Side-chain swaps in a minibinder against bacterial 5-hydroxyisourate hydrolase

The starting design was a 64-residue minibinder that laid its second strand along a strand of bacterial 5-hydroxyisourate hydrolase and rested two helices on the neighbouring surface. Nothing here was measured: the structures were predicted, and each effect on binding was a computed judgement of the modelled interface.

Target sequence: MSLQNEAAGRLTTHVLDTASGKPAAKLRIDLFRIDGDRLMPLHSTRTNEDGRCNKPLLTGADMRSGAYELRFHVGEYFASEPVTGQTPFLDVVPVRFGIDDEKVHYHVPLLVAPFGYSTYRGS

Starting design: SNYFSGSFRLKNGNLVFYFYSPDEFLPESVRNLKKLARVVDDPDEREVIEALIRIFEERIRQLQ

Folding the sequences together gives this model.
């Protein structure tokens, strides 16, 4: 018998554009593991047409307890013009969170507009 | 400049929100949140969007 048959957890996100009322497609996301004062880059990806990632951000053996940070490149996403010399109010939205139970699904989404955002832990 | 932040307890954790936009954009934000609520398939996500709508609508009432 194998005690290893329990499904591993996973880390997912979903980005919704509250300024347009649609999923945020092609939005860059970077994932880091936090080790003391160090930010260790793990993964970079872009959301698909549904505002989700095609693969979980962490899955299988990579789903380990610890401190993490997601960085959402919302300034790039909301840019509708070539470079104008303007600094966006929200450029990168960081979300720092912990994974405690490696067998649980962590859903860390972002609802975002140019001047505000919301996040929560879903399931 | 106004900013608007807080948290709200959900079944599996807290919703945290930060908004720094002028209050005059709140009605448009509510309209777009309602649009999202109609198309989102996940019931938990819809619950969060509906909570934000209530929070924003309360803010609008407070400013009147």
């Amino acid at each position: 018998m194998s005690l290893q048959n329990e499904a591993a957890g996973r880390l997912t996100t979903h980005v919704l554009d509250t300024a347009s009322g649609k999923p945020a497609a092609k939005l860059r996301i970077d994932l880091f593991r936090i080790d003391g004062d160090r930010l260790m880059p793990l993964h970079s990806t872009r959301t698909n047409e549904d505002g989700r990632c095609n693969k979980p951000l962490l899955t299988g053996a990579d789903m380990r307890s610890g401190a993490y940070e997601l960085r959402f490149h919302v300034g790039e996403y909301f840019a509708s013009e070539p470079v104008t010399g303007q600094t966006p109010f929200l450029d990168v939205v960081p979300v720092r969170f912990g994974i405690d139970d490696e067998k649980v699904h962590y859903h860390v989404p972002l609802l975002v507009a140019p001047f505000g955002y919301s996040t929560y832990r879903g399931s | 400049s106004n900013y608007f932040s807080g948290s709200f307890r959900l079944k599996n954790g807290n919703l945290v929100f930060y908004f720094y936009s002028p209050d005059e954009f709140l009605p448009e934000s509510v309209r777009n949140l309602k649009k999202l609520a109609r198309v989102v398939d996940d019931p938990d996500e819809r619950e969060v969007i509906e909570a934000l709508i209530r929070i924003f609508e309360e803010r609008i009432r407070q400013l009147q």

Binder V16, Y18 and Y20 made backbone hydrogen bonds with target T119, Y117 and F115. From the first helix, binder L36 lay against target L16, T18, G21 and K22. From the second, binder E45 reached a polar patch formed by target H14, H107 and R52. Each round swapped binder residues in the current lead, the best design up to that point. Residues below belong to the binder unless marked as the target's.

Round 1 combined N12->D, V16->K and E45->Y. Loop residue N12 had hydrogen-bonded to target S123, V16 had paired with target T119, and E45 had hydrogen-bonded to target H14 and H107 and formed a salt bridge with target R52. The set was a predicted loss for binding and was dropped. No reliable pose emerged, but tyrosine could not have kept the salt bridge, which was one possible cause.

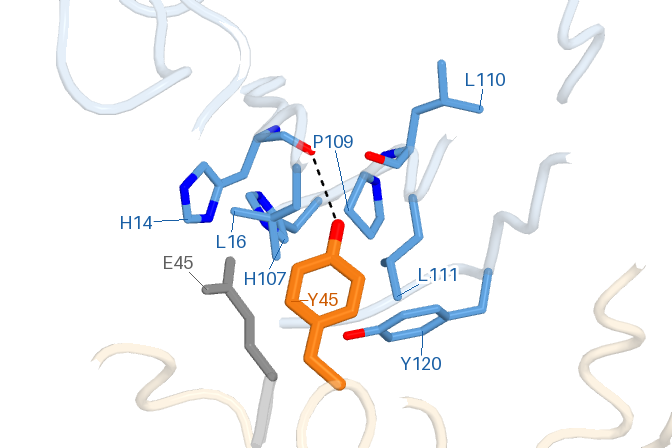
E45->Y near target H14, H107 and Y120, with the old side chain gray, the new one orange and target residues blue. The close-ups each come from a single predicted structure, whose polar contacts are dashed; the text counts only contacts that most of the models share.

Round 2 made K35->A and L52->R, one in each helix. K35 had hydrogen-bonded to the backbone of target S20 and touched target G21, while L52 had rested on target S118. Predicted binding after these swaps was far weaker, so the start remained the current lead. The variant could not be placed with confidence. Alanine lacks lysine's reach, and arginine may have brought a charge into a spot suited to a nonpolar group.

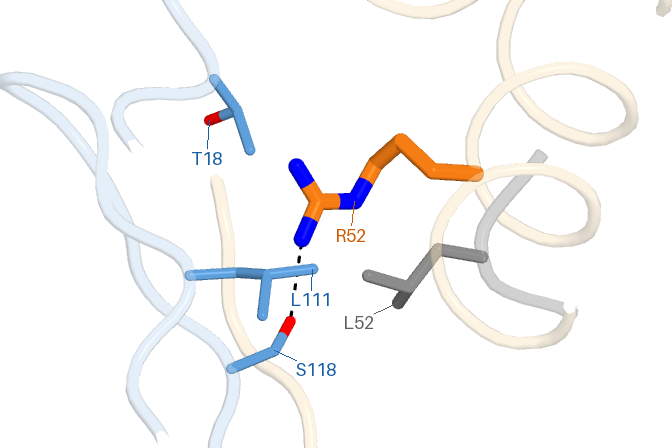
L52->R with target T18, L111 and S118.

Round 3 tried S21->T in a loop, with L33->R and L36->Y in the first helix. S21 had contacted target F115, L33 target T18, and L36 the patch around target L16 and G21. The swaps severely compromised predicted affinity and were discarded. The pose was uncertain, though the two larger side chains might have kept the helix from seating.

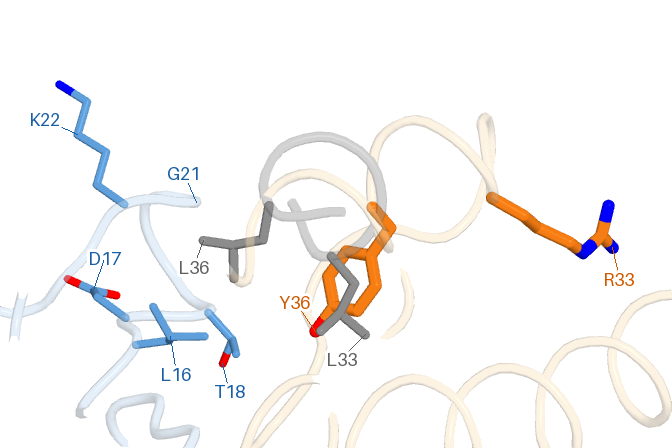
L36->Y and L33->R, laid onto the earlier design's pose, with target L16, T18, G21 and K22.

Round 4 changed the second helix through E45->I, I49->L and L52->Y. E45 had held the target's polar patch, I49 had grazed target L16 and L111, and L52 had met target S118. The computed call was far worse, and nothing was kept. There was no trustworthy pose to inspect. Isoleucine cannot make glutamate's polar bonds, and tyrosine may have been too bulky at position 52.

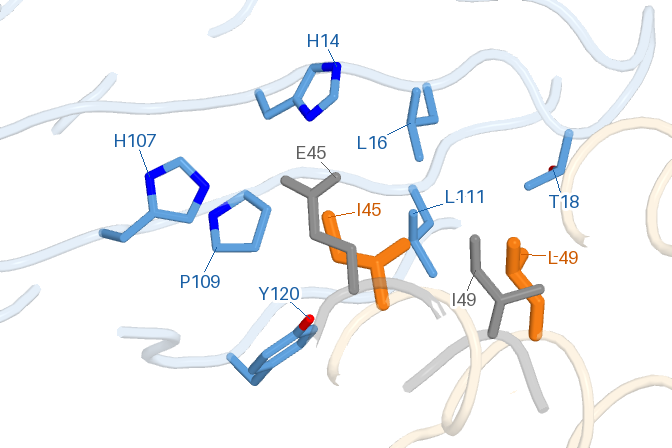
E45->I and I49->L with target H14, L16, H107 and L111.

Round 5 brought L15->A and V16->P to the pairing strand and S21->V to the loop after it. L15 had covered target S118 and Y120, V16 had bonded to the backbone of target T119, and S21 had touched target F115. With these applied, binding was expected to be reduced, and the current lead stood. The model settled on no clear pose. Proline lacks a backbone amide hydrogen and may have disrupted the pairing, while alanine offered less surface for packing.

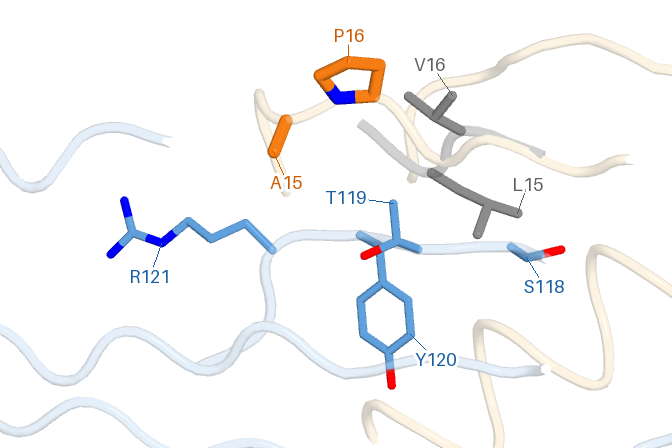
L15->A and V16->P, laid onto the earlier design's pose, with target S118, T119 and Y120.

Round 6 paired Y18->D with L36->H. Y18 had met target Y117 through both backbone bonding and packing, and L36 had sat among target L16, T18, G21 and K22. Predicted binding moved sharply downward, and the pair was set aside. The binder's placement was unresolved, but both swaps put more polar groups where largely nonpolar surfaces had packed, and either could have been costly.

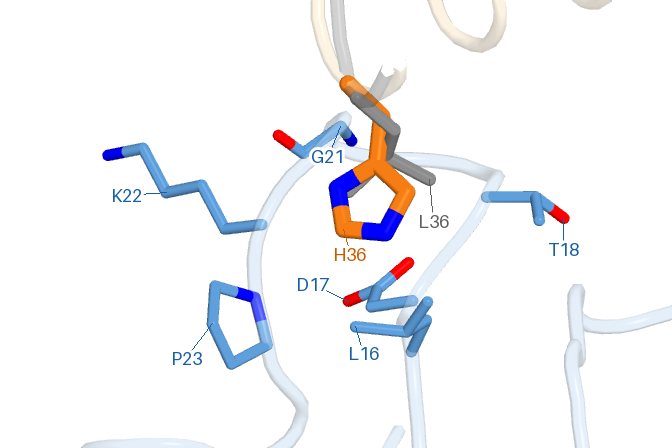
L36->H, laid onto the earlier design's pose, with target L16, T18, G21 and K22.

Round 7 made the single strand swap F19->I, where the ring had lain against target G116 and Y117. It was predicted to be roughly binding-neutral and was not carried forward. Isoleucine only brushed target F115 and G116. The ring's contacts therefore seemed dispensable, at least when another hydrophobic, strand-friendly residue took its place.

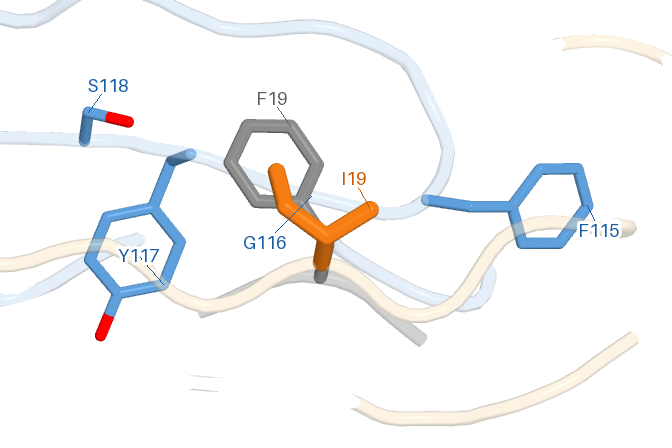
F19->I with target F115, G116, Y117 and S118.

Round 8 made F25->K and L33->H in the first helix. F25 had made no consistent contact with the target, and L33 had leaned on target T18. Modelled binding afterwards was far stronger, and this variant became the current lead. K25 now packed against target F115, and H33 stayed on target T18. The strand pairing also changed: Y18 took over target T119 from V16, Y20 bonded to target Y117, and F17 reached target Y120, while L10 and N12 lost their contacts. Lysine's long aliphatic stem may have suited the ring of target F115, but neither swap was tested alone.

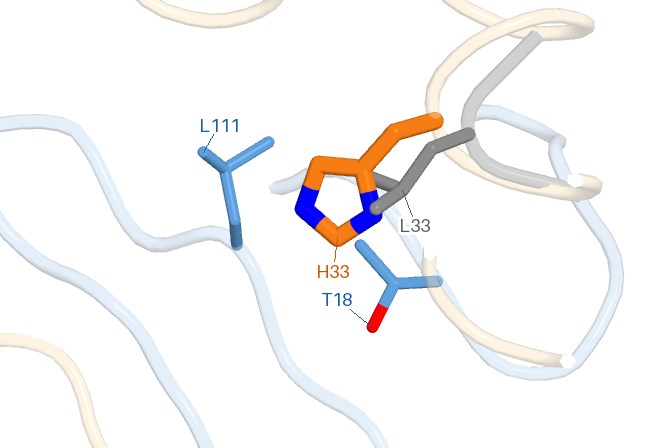
L33->H with target T18 and L111.

Round 9 tried L15->F and L36->R. In the current lead, L15 only skimmed target Y120, R121 and G122, while L36 still occupied the patch around target L16. The pair badly compromised computed affinity and was dropped. F15 packed against target Y120, but the pose shifted and K35 lost target S20 and G21. R36 hydrogen-bonded to target H14 and came close to target R52, so charge repulsion and lost leucine packing were plausible causes.

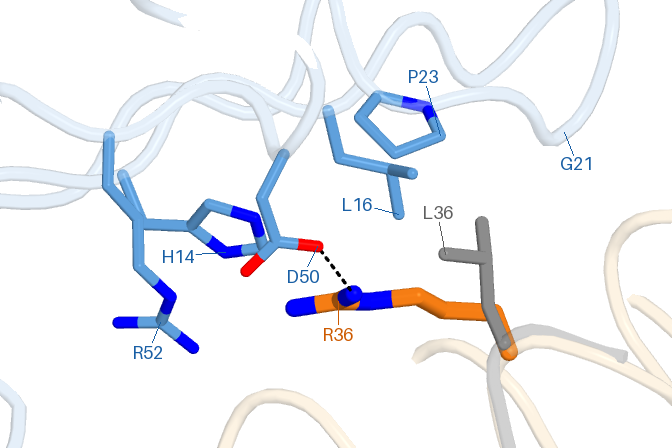
L36->R, with the old binder laid onto the new pose, near target H14, L16 and R52.

Round 10 made two loop swaps, S21->G and D41->G. S21 had been in slight contact with target F115, and D41 had formed a salt bridge with target R52. The prediction came out far worse, leaving the current lead in place. No dependable pose was found. Losing the acid may have mattered, as may the extra flexibility that glycine gives a loop.

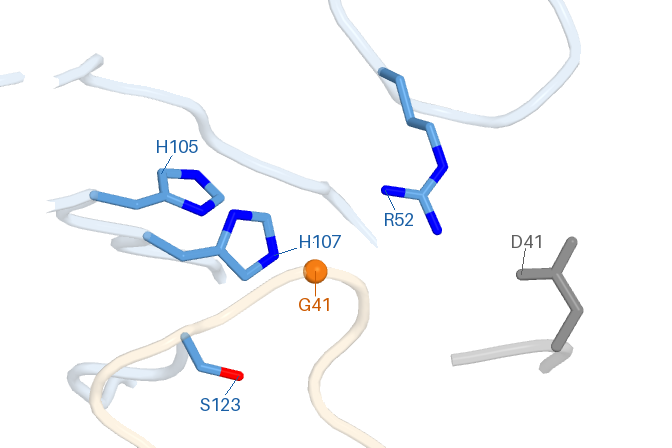
D41->G, laid onto the earlier design's pose, with target R52, H105 and H107.

Round 11 combined F17->S in the strand with N32->S in the first helix. F17 had lain on target T119 and Y120, while N32 had hydrogen-bonded to the backbone of target T18 and A19 and packed against target T18 and G21. With both applied, predicted binding was about maintained, and the current lead was unchanged. S17 paired with the backbone of target T119, and S32 kept the bond to target T18. Elsewhere, Y3 replaced Y20 on target F89, and other contacts shifted along the strand, so gains and losses may have cancelled.

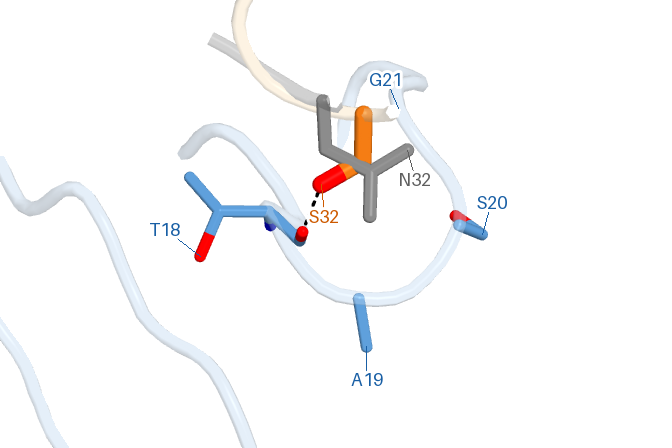
N32->S with target T18, A19, S20 and G21.

Round 12 made Y18->S, F19->N and L52->T. Y18 had packed against target Y117 and paired with target T119, and both F19 and L52 had touched target S118. The direction for predicted binding was steeply downward, and none of the swaps was kept. S18 paired with and touched target Y117, but N19 and T52 hardly reached the target, and K25 lost target F115. The smaller polar side chains probably left the interface underpacked.

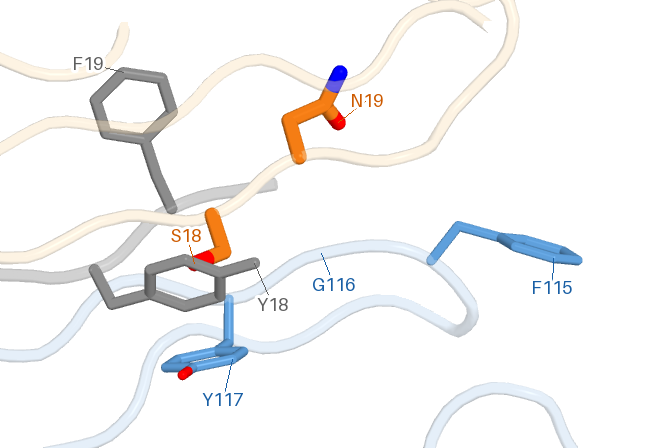
Y18->S and F19->N, with the old binder laid onto the new pose, near target F115, G116 and Y117.

Round 13 tested S29->Y alone, at a first-helix position that had only grazed target F115. The swap was a predicted gain for binding and joined K25 and H33 in the current lead. Y29 lightly touched target T18, A113, G116 and Y117. V16 again paired with target T119 in place of Y18, L10 returned to target Y120, and N12 met target R121. The ring may have filled space between helix and target, though such faint contacts did not fully explain the gain.

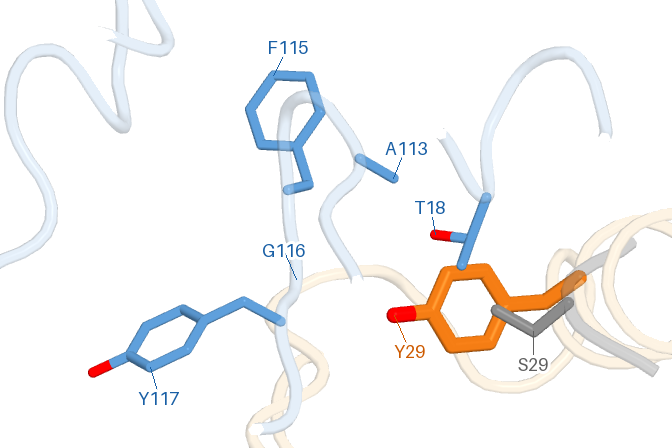
S29->Y with target T18, A113, F115, G116 and Y117.

Round 14 combined L15->N, F19->Y and E45->H. L15 had rested on target Y120, F19 had brushed target F115 and G116, and E45 had bonded to target H14, H107 and R52. Computed binding after the swaps was much weaker, and they were discarded. H45 hydrogen-bonded to target H14 and Y120, and Y19 paired with target Y117, but N15 made only marginal contact and L10 left target Y120. The new bonds apparently did not make up for the lost salt bridge and leucine packing.

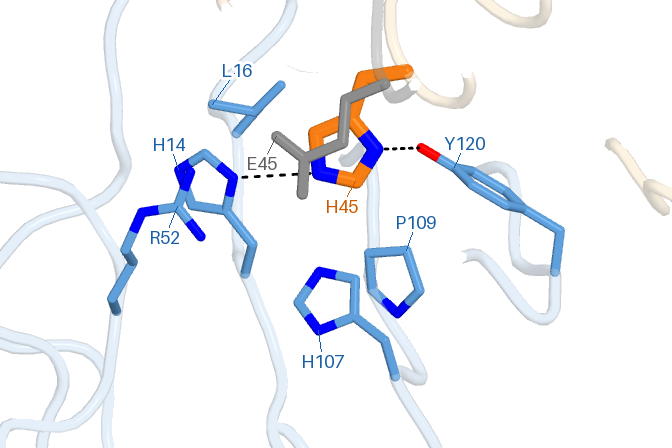
E45->H with target H14, R52, H107, P109 and Y120.

Round 15 made Y3->F in a loop, with N32->G and V39->I in the first helix. Y3 had lacked any stable target contact, N32 had touched target A19 and bonded to its backbone, and V39 had just reached target G21. The swaps boosted predicted affinity, and all three entered the current lead. F3 still had no stable contact, G32 skimmed target T18 and G21, and I39 skimmed target G21, K22 and P23. Meanwhile Y29 settled onto target A113 and L15 onto target S118. The helix may have seated more closely, but no single swap could be credited.

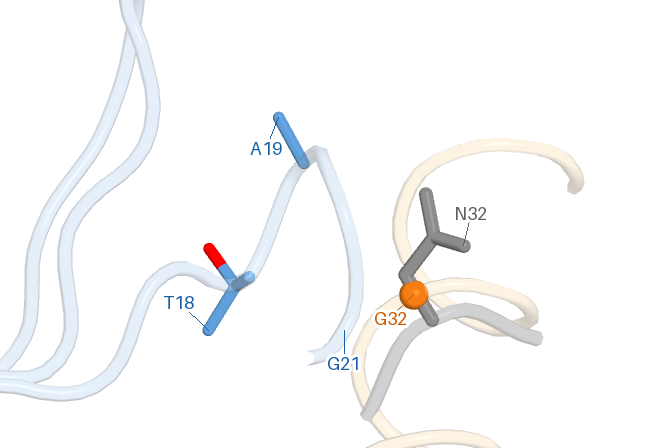
N32->G with target T18, A19 and G21.

Round 16 tried L36->K and V48->F. L36 had still been nestled against target L16, T18, G21 and K22, and V48 in the second helix had touched target Y120. The computed verdict was far worse, and the pair was dropped. With no firm pose, the cause stayed uncertain: lysine may have buried a charge, or phenylalanine may have crowded target Y120.

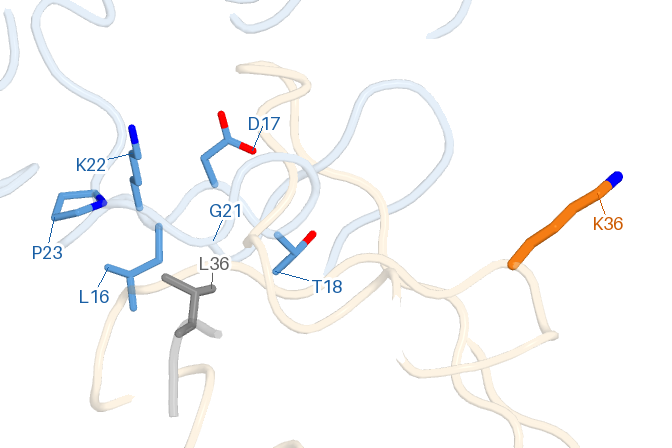
L36->K, laid onto the earlier design's pose, with target L16, T18, G21 and K22.

The best design overall came from round 15 and carried Y3->F, F25->K, S29->Y, N32->G, L33->H and V39->I. It was predicted to bind far better than the start, with a confidently modelled interface.

Final design: SNFFSGSFRLKNGNLVFYFYSPDEKLPEYVRGHKKLARIVDDPDEREVIEALIRIFEERIRQLQ

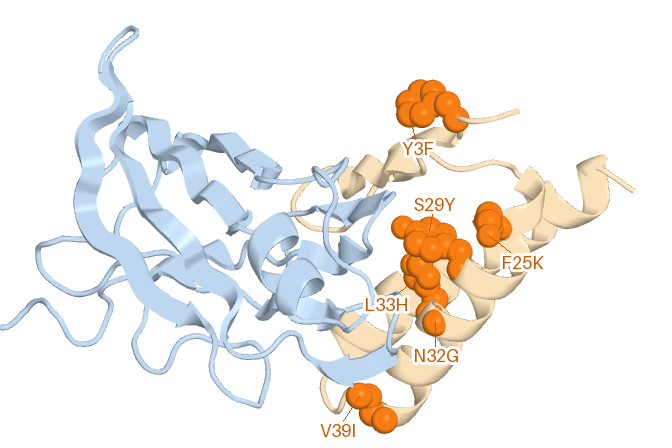
The whole final complex, with the target pale blue, the binder pale orange and the side chains that differ from the start as orange spheres.

For this target, the predictions favored a strand whose backbone at positions 16, 18 and 20 paired with target T119, Y117 and F115, with the tyrosines at 18 and 20 lying against target aromatics. Around it they favored medium-sized hydrophobic side chains: L36 on the patch at target L16 and T18, I49 on target L111, and L10, L15 and V48 on target Y120. They also favored an acid at 45, facing target H14 and R52. Every predicted gain involved the first helix, through K25 with H33, Y29 alone, and G32 and I39 together with loop residue F3. Positions 17 and 19 tolerated some change.

The predictions disfavored every variant that put a charged or aromatic residue at 36, removed the acid at 41 or 45, replaced L15, Y18, S21 or L52, or placed proline in the pairing strand. Those swaps always came with others, so the case for avoiding them was strongest where the pattern recurred, as it did at L36, E45 and L52.